# Mutating a minibinder against a TfoX N-terminal domain-containing protein

Target, a bacterial TfoX N-terminal domain-containing protein: MPYNEFLADRVSQFLKEKNVNFFEKKMFGGLCFMVDDKMCVGVNRDEIMARINPDIYQVSLTRKGCKEMNFTGRPMKGFVFLTEEATDLDEDLHHWLNLALEYNPLAKSSKKKTSKN

Starting binder, 73 residues: SYEEELYAEFRAIVREYKLTPAEAREVRRELERIIRRYRSGEGRLTEADVERIKFFLRYMMPAKLADLRAANQ

Structure prediction before any mutation:
Amino acid sequence: MPYNEFLADRVSQFLKEKNVNFFEKKMFGGLCFMVDDKMCVGVNRDEIMARINPDIYQVSLTRKGCKEMNFTGRPMKGFVFLTEEATDLDEDLHHWLNLALEYNPLAKSSKKKTSKN
Amino acid sequence: SYEEELYAEFRAIVREYKLTPAEAREVRRELERIIRRYRSGEGRLTEADVERIKFFLRYMMPAKLADLRAANQ
Repeated sequence: MPYNEFLADRVSQFLKEKNVNFFEKKMFGGLCFMVDDKMCVGVNRDEIMARINPDIYQVSLTRKGCKEMNFTGRPMKGFVFLTEEATDLDEDLHHWLNLALEYNPLAKSSKKKTSKN
Repeated sequence: SYEEELYAEFRAIVREYKLTPAEAREVRRELERIIRRYRSGEGRLTEADVERIKFFLRYMMPAKLADLRAANQ
């Protein structure tokens, strides 16, 4: 089952309106929005995977439809699942997208490119 | 089996990200925790579960590697 195309279009339109340079990367029936060569937001089926500042992780979990990314039995601080309840209203979707965009410059890249060894 | 598919994805990640043996062990441990939870729980791995886990593994890899490599430096 492919990702929800309408949800992906909403994400794409927001990024374009914010003049963000991004590209889309398909992954296992989902779609990841790559910003600054880093994974920023992922759309898989009707859910969004997002990476936000770990400092606001706990308070963010109190918002409707925001859930821990807890595949291993160990939560990953700053990584959230966003259900339809979290993204149904544009205002709510944009809240999460703004948080992901704000964190993206702080996120470390896995690429072998470091100014210090 | 679905478990075999997950291990195949793990091996692809090792190749793509050029994981060292130590890094590969850490990623393998995470995968095995996921599998153990499914085996010990009431649920069975479905095709949708496998797709979601593969997406998760790829989604988290840059952050995991950055953490592992920072700790070694």

The site centred on target strands bearing Met27, Cys32, Met39, Met49 and Phe79, bordered by loops carrying Phe28, Phe71 and Met76. The binder laid helix 3 across this largely hydrophobic surface, while helix 2 met the target loop around Thr72.

All complexes were modelled, so structures and binding outcomes alike were computed rather than measured. Each design was made from the best one so far, called the parent sequence.

## Design 1: R52Y+A66Y

When R52Y+A66Y was introduced, predicted binding declined. In the parent's helix 3, Arg52 formed a salt bridge with target Glu47 and lay against Phe71 and Phe81, while Ala66 touched target Lys108. Tyrosine cannot supply that bridge, but the variant could not be placed reliably, leaving the cause uncertain.

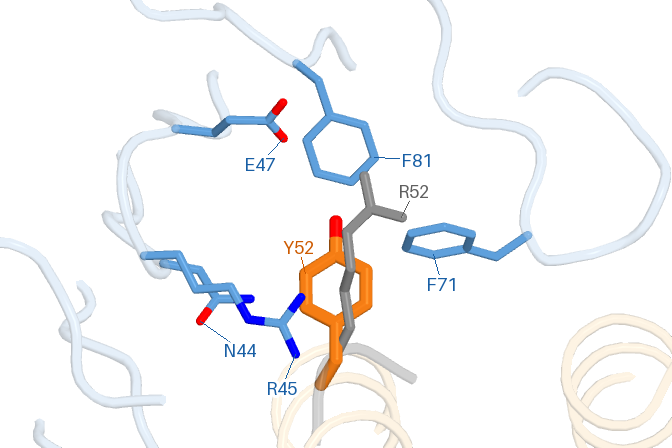
R52Y beside target Glu47, Phe71 and Phe81, with the old side chain gray, the new one orange and target residues blue. In every panel, a dashed line is a polar contact in that particular model; the text counts only contacts that most of the models share.

## Design 2: R33Q+R52I

According to the prediction, R33Q+R52I bound worse than the parent sequence. Binder Arg33, in helix 2, had rested against target Thr72 and the similarly charged Arg74. Again no dependable binding geometry emerged. Losing binder Arg52 was a plausible common cause, although neither design isolated it.

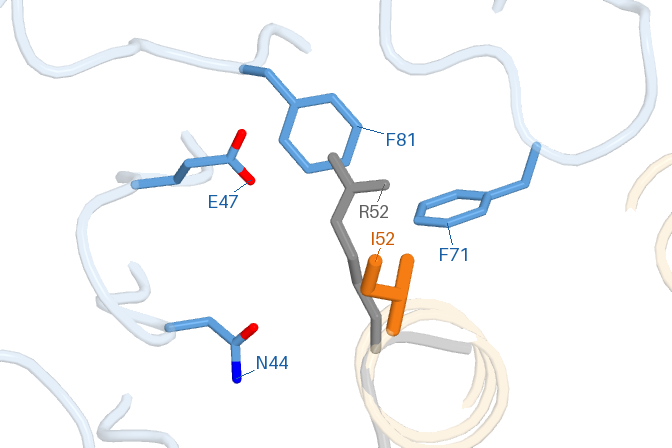
R52I, laid onto the parent's pose, near target Glu47, Phe71 and Phe81.

## Design 3: Y59T+Q73N

Modelled binding after Y59T+Q73N moved neither up nor down. In helix 3, Thr59 gave up tyrosine's hydrogen bonds to the target backbone but touched target Met27 and Cys32. The binder's terminal residue 73 made no lasting contact either way. Gains elsewhere, including a hydrogen bond from binder Glu30 to target Thr72, may have compensated.

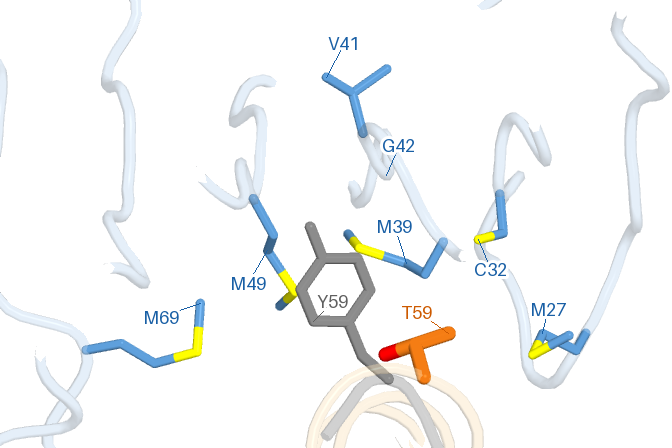
Y59T among target Met27, Cys32, Met39 and Met49.

## Design 4: R37S+A48S

The computed interface of R37S+A48S was likely as good as the parent's. Serine lost the hydrogen bonds from binder Arg37, in helix 2, to the backbone of target Asn70 and Phe71, while binder residue 48 stayed peripheral. A new backbone hydrogen bond between binder Pro62 and target Ser110 perhaps offset the loss. The starting sequence remained the parent.

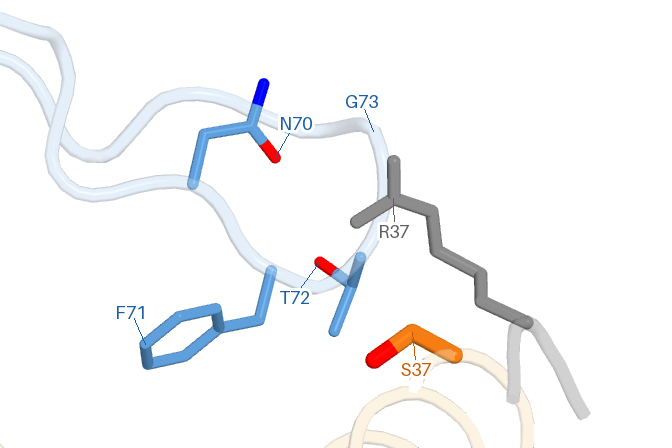
R37S beside target Asn70, Phe71, Thr72 and Gly73.

## Design 5: I13V+K54M

Predicted binding by I13V+K54M surpassed that of the parent sequence. Binder residue 13, in helix 1, had no persistent target contact. Met54, like the lysine before it, lay against target Phe28, but the binder shifted and brought its Val50 and Glu51 onto that ring too. An uncharged side chain may have suited the aromatic surface, though I13V could also have contributed. Both mutations were carried forward.

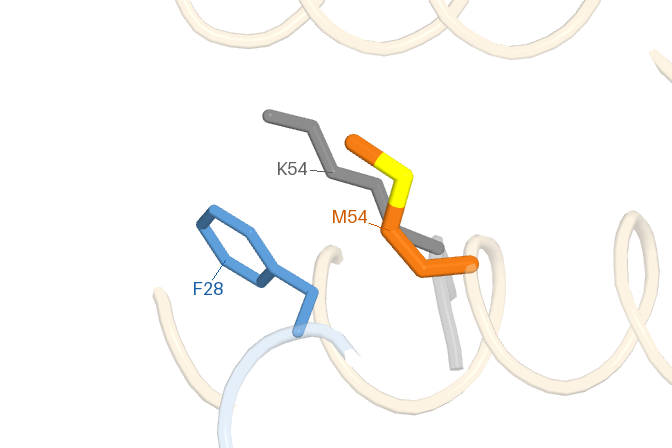
K54M beside target Phe28.

## Design 6: M60Y+P62T

Introducing M60Y+P62T weakened predicted binding. Binder Met60 had reached target Met69, Met76 and Phe79, whereas tyrosine kept only Met76. Binder residue 62 merely grazed the target in either form. A rigid, bulky ring may have fitted poorly at position 60.

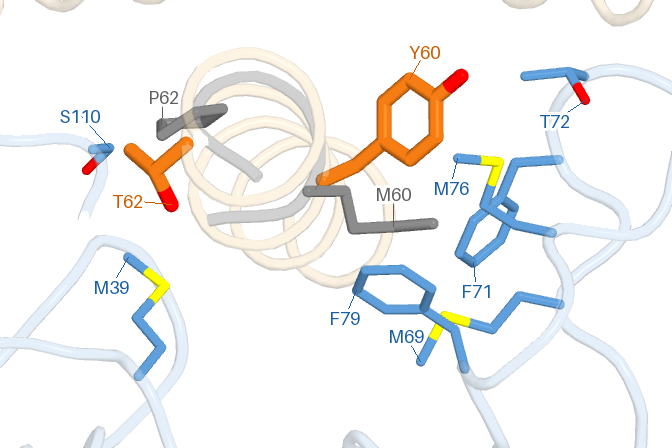
M60Y+P62T with target Met69, Met76, Phe79 and Ser110.

## Design 7: Y17F+E51N

The Y17F+E51N variant was predicted to bind worse than the parent sequence. Binder Glu51 had a hydrogen bond to target Asn44 and a salt bridge to Arg45; the shorter, neutral asparagine made neither. In helix 1, Phe17 kept target Ser110 but lost Lys111. Either mutation could have been responsible.

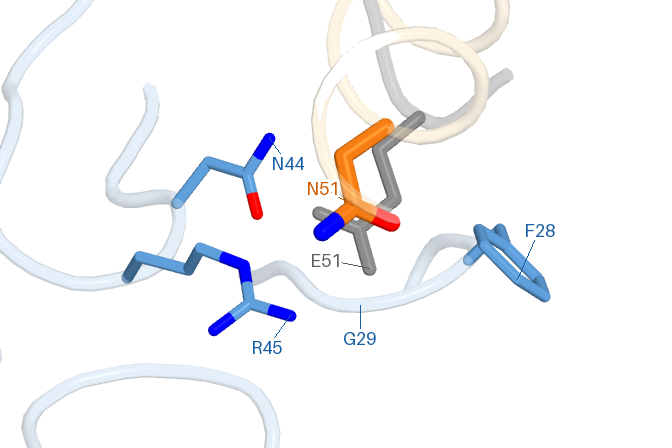
E51N near target Phe28, Asn44 and Arg45.

## Design 8: A63W+L65H

In the model, binding after A63W+L65H moved downward. Binder Ala63 had touched target Phe79, and binder Leu65 target Ser110. Neither replacement held a contact, and the binder shifted, suggesting that tryptophan might have been too large for alanine's place.

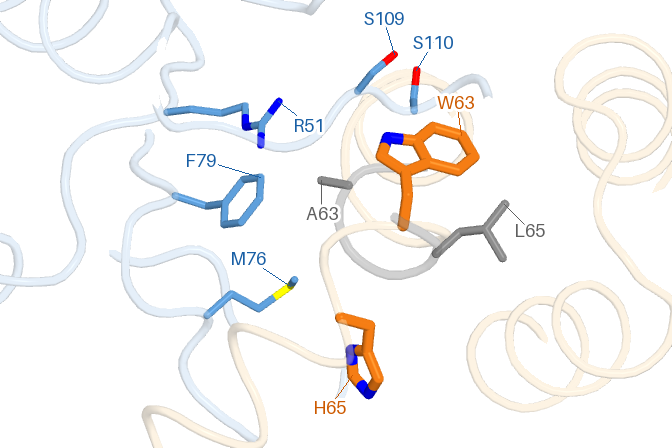
A63W+L65H near target Arg51, Phe79 and Ser110.

## Design 9: M61K+K64Y

The computed interface of M61K+K64Y was likely better than the parent's. Binder Lys64 had sat near the positive target Arg74, whereas Tyr64 settled against target Met76 and Phe79, plausibly exchanging repulsion for hydrophobic packing. Binder Lys61 only brushed Met76, but its contribution could not be separated. The backbone of binder Lys18 also gained a hydrogen bond to target Lys112. This design became the parent sequence.

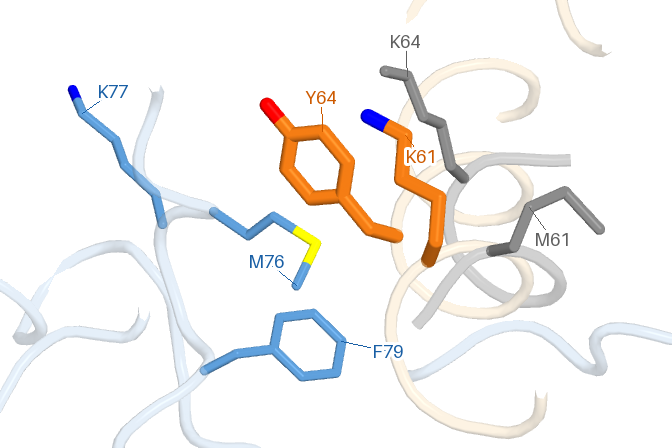
M61K+K64Y beside target Met76, Lys77 and Phe79.

## Design 10: E47Y+R52H

Predicted binding by E47Y+R52H trailed that of the parent sequence. Binder Tyr47 reached target Phe28, and His52 formed a hydrogen bond to target Asn44, but the salt bridge to target Glu47 disappeared. As in the earlier Arg52 replacements, a long, positive side chain seemed hard to substitute.

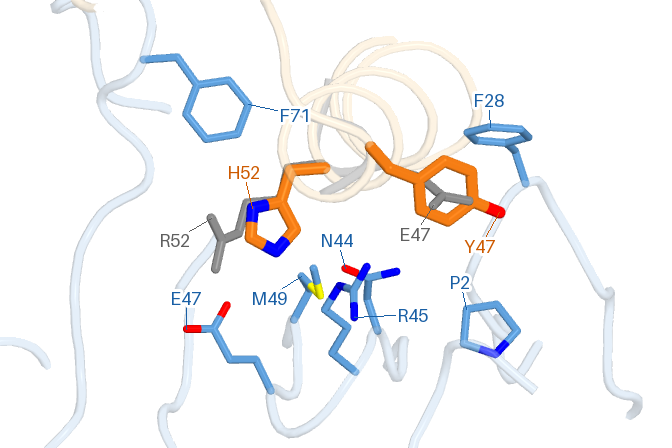
E47Y+R52H with target Phe28, Asn44 and Glu47.

## Design 11: E9S+F55A

When E9S+F55A was introduced, predicted binding fell sharply. Binder Phe55 had spanned target Met27, Cys32, Met39, Gly42 and Met49; alanine reached only Met49. Since Glu9, in helix 1, had scarcely touched the target, loss of the central aromatic ring was the likelier cause.

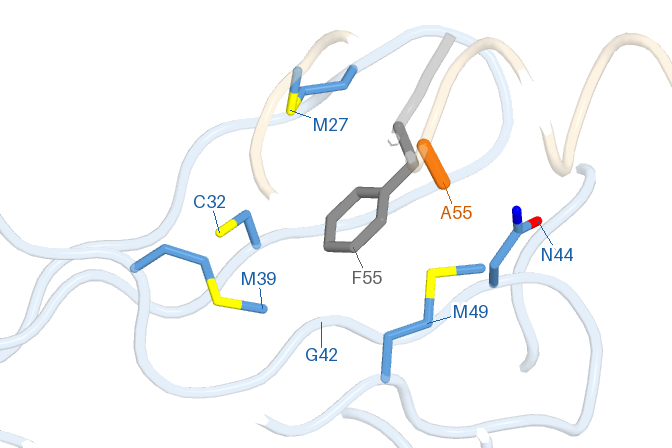
F55A among target Met27, Cys32, Met39 and Met49.

## Design 12: E47R+Y59N

According to the prediction, E47R+Y59N bound worse than the parent sequence. Binder Tyr59 had covered target Lys25, Met27, Cys32 and Met34, while asparagine retained only Cys32. Binder residue 47 lost a marginal contact with target Arg45. Threonine had been tolerated at 59 in an earlier parent, so asparagine's greater polarity or the changed background may have mattered more than size.

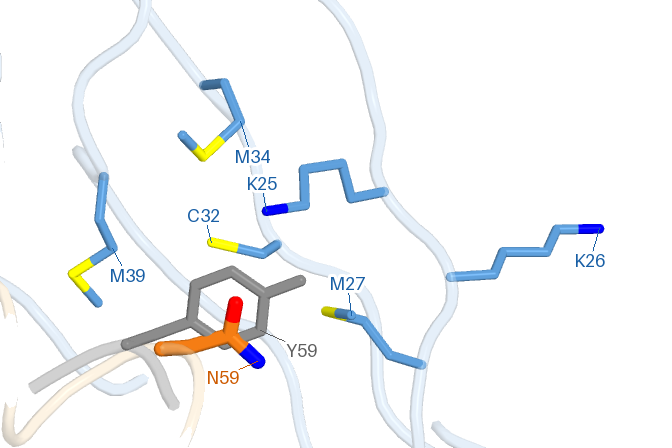
Y59N near target Lys25, Met27, Cys32 and Met34.

## Design 13: Y59N+K61M

Modelled binding after Y59N+K61M dropped far below the parent's. Binder Asn59 again covered less of the target strands, and Met61 lost lysine's light contact with target Met76. The steeper decline than with E47R+Y59N hinted that Lys61 mattered, though so slight a contact did not explain why.

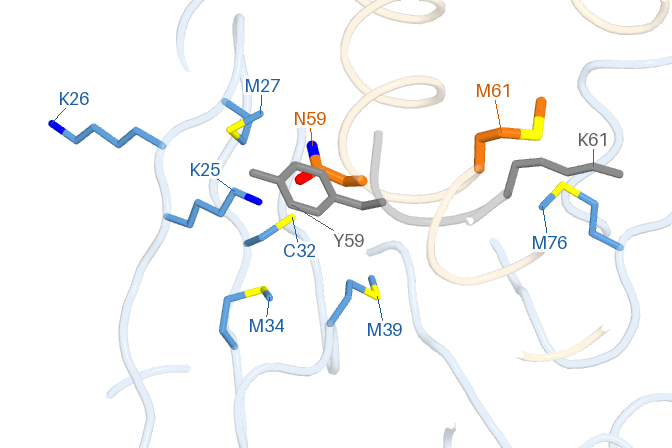
Y59N+K61M with target Met27, Cys32, Met34 and Met76.

## Design 14: M54G+Y64I

The computed interface of M54G+Y64I was likely worse than the parent's. Binder Gly54 only skimmed target Phe28, and Ile64 kept target Phe79 but lost Met76. Both mutations reduced packing, and glycine may also have destabilized helix 3.

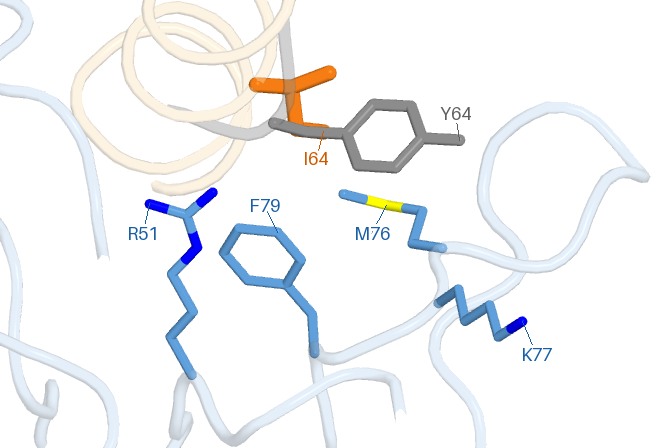
Y64I beside target Met76 and Phe79.

## Design 15: K61L+Y64L

Predicted binding by K61L+Y64L trailed the parent's by a wide margin. Binder Leu64 held target Met76 but not Phe79, and Leu61 made no stable contact. Neither aliphatic replacement at 64 had bridged both target residues as tyrosine did, and removing Lys61 again coincided with a large decline.

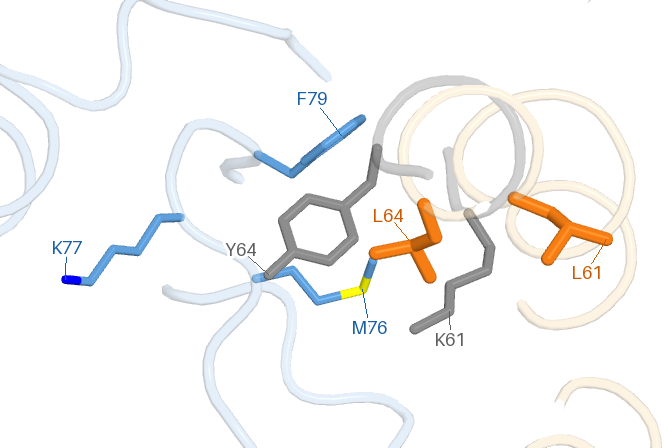
K61L+Y64L beside target Met76, Lys77 and Phe79.

## Design 16: E51K+M54R

With E51K+M54R introduced, predicted binding held steady, and the parent sequence was retained. Binder Lys51 lost the polar bonds to target Asn44 and Arg45, yet both new side chains lay against target Phe28, presumably through their long hydrocarbon segments. A new salt bridge from binder Glu26 to target Arg74 may have compensated.

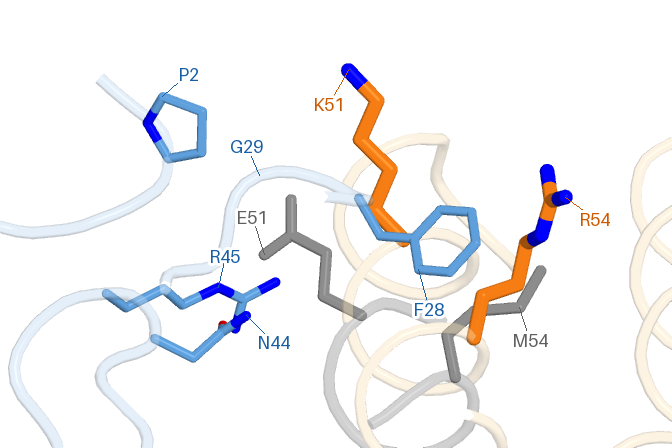
E51K+M54R near target Phe28, Asn44 and Arg45.

## Design 17: E30D+M60A

The E30D+M60A variant was predicted to bind better than the parent sequence. In helix 2, Asp30 preserved the contact with target Thr72, while binder Ala60 retained only target Phe79. These contacts did not explain the gain. The smaller side chains perhaps let others settle, as binder Phe55 reached target Met69 and binder Arg37 bonded to the backbone of target Asn70. Both mutations were kept.

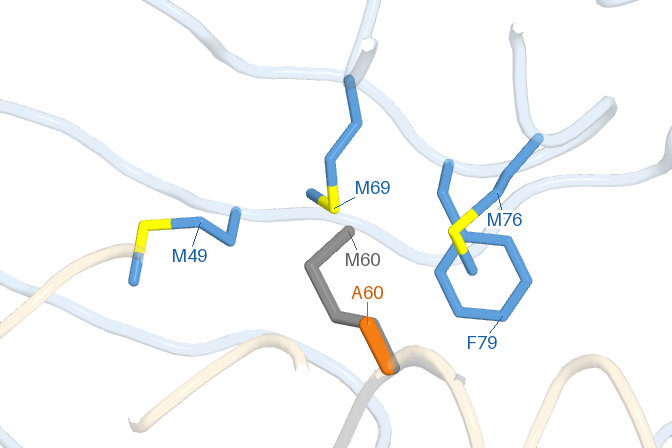
M60A among target Met49, Met69, Met76 and Phe79.

## I13V+E30D+K54M+M60A+M61K+K64Y

Design 17 was the best overall, and with these accumulated mutations it was predicted to bind far better than the starting binder.

Final sequence: SYEEELYAEFRAVVREYKLTPAEAREVRRDLERIIRRYRSGEGRLTEADVERIMFFLRYAKPAYLADLRAANQ

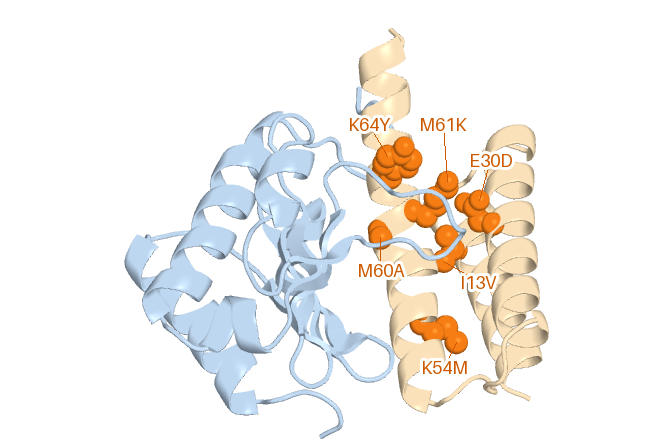
The final complex, with the target pale blue, the binder pale orange and side chains that differ from the start as orange spheres.

## What this target wants from a binder

Because mutations came in pairs, preferences at single positions remained inferences. The predictions favored a helix 3 with aromatic side chains at Phe55, on the target's methionine-rich strands, and Tyr64, across target Met76 and Phe79. They also favored Arg52 opposite target Glu47, small residues at binder positions 60 and 63, and Lys61, for reasons the contacts left unclear.

Binder positions 51 and 54 appeared to need long side chains against target Phe28 more than a particular charge. Tyrosine suited position 59, although threonine was tolerated early on. Binder Ile34, Ile53 and Phe56 covered target Phe71 but were never varied.

The predictions disfavored designs that removed the ring at 55 or 64, replaced Arg52 or Lys61, put bulky aromatics at 60 or 63, or introduced asparagine at 51 or 59 or glycine at 54.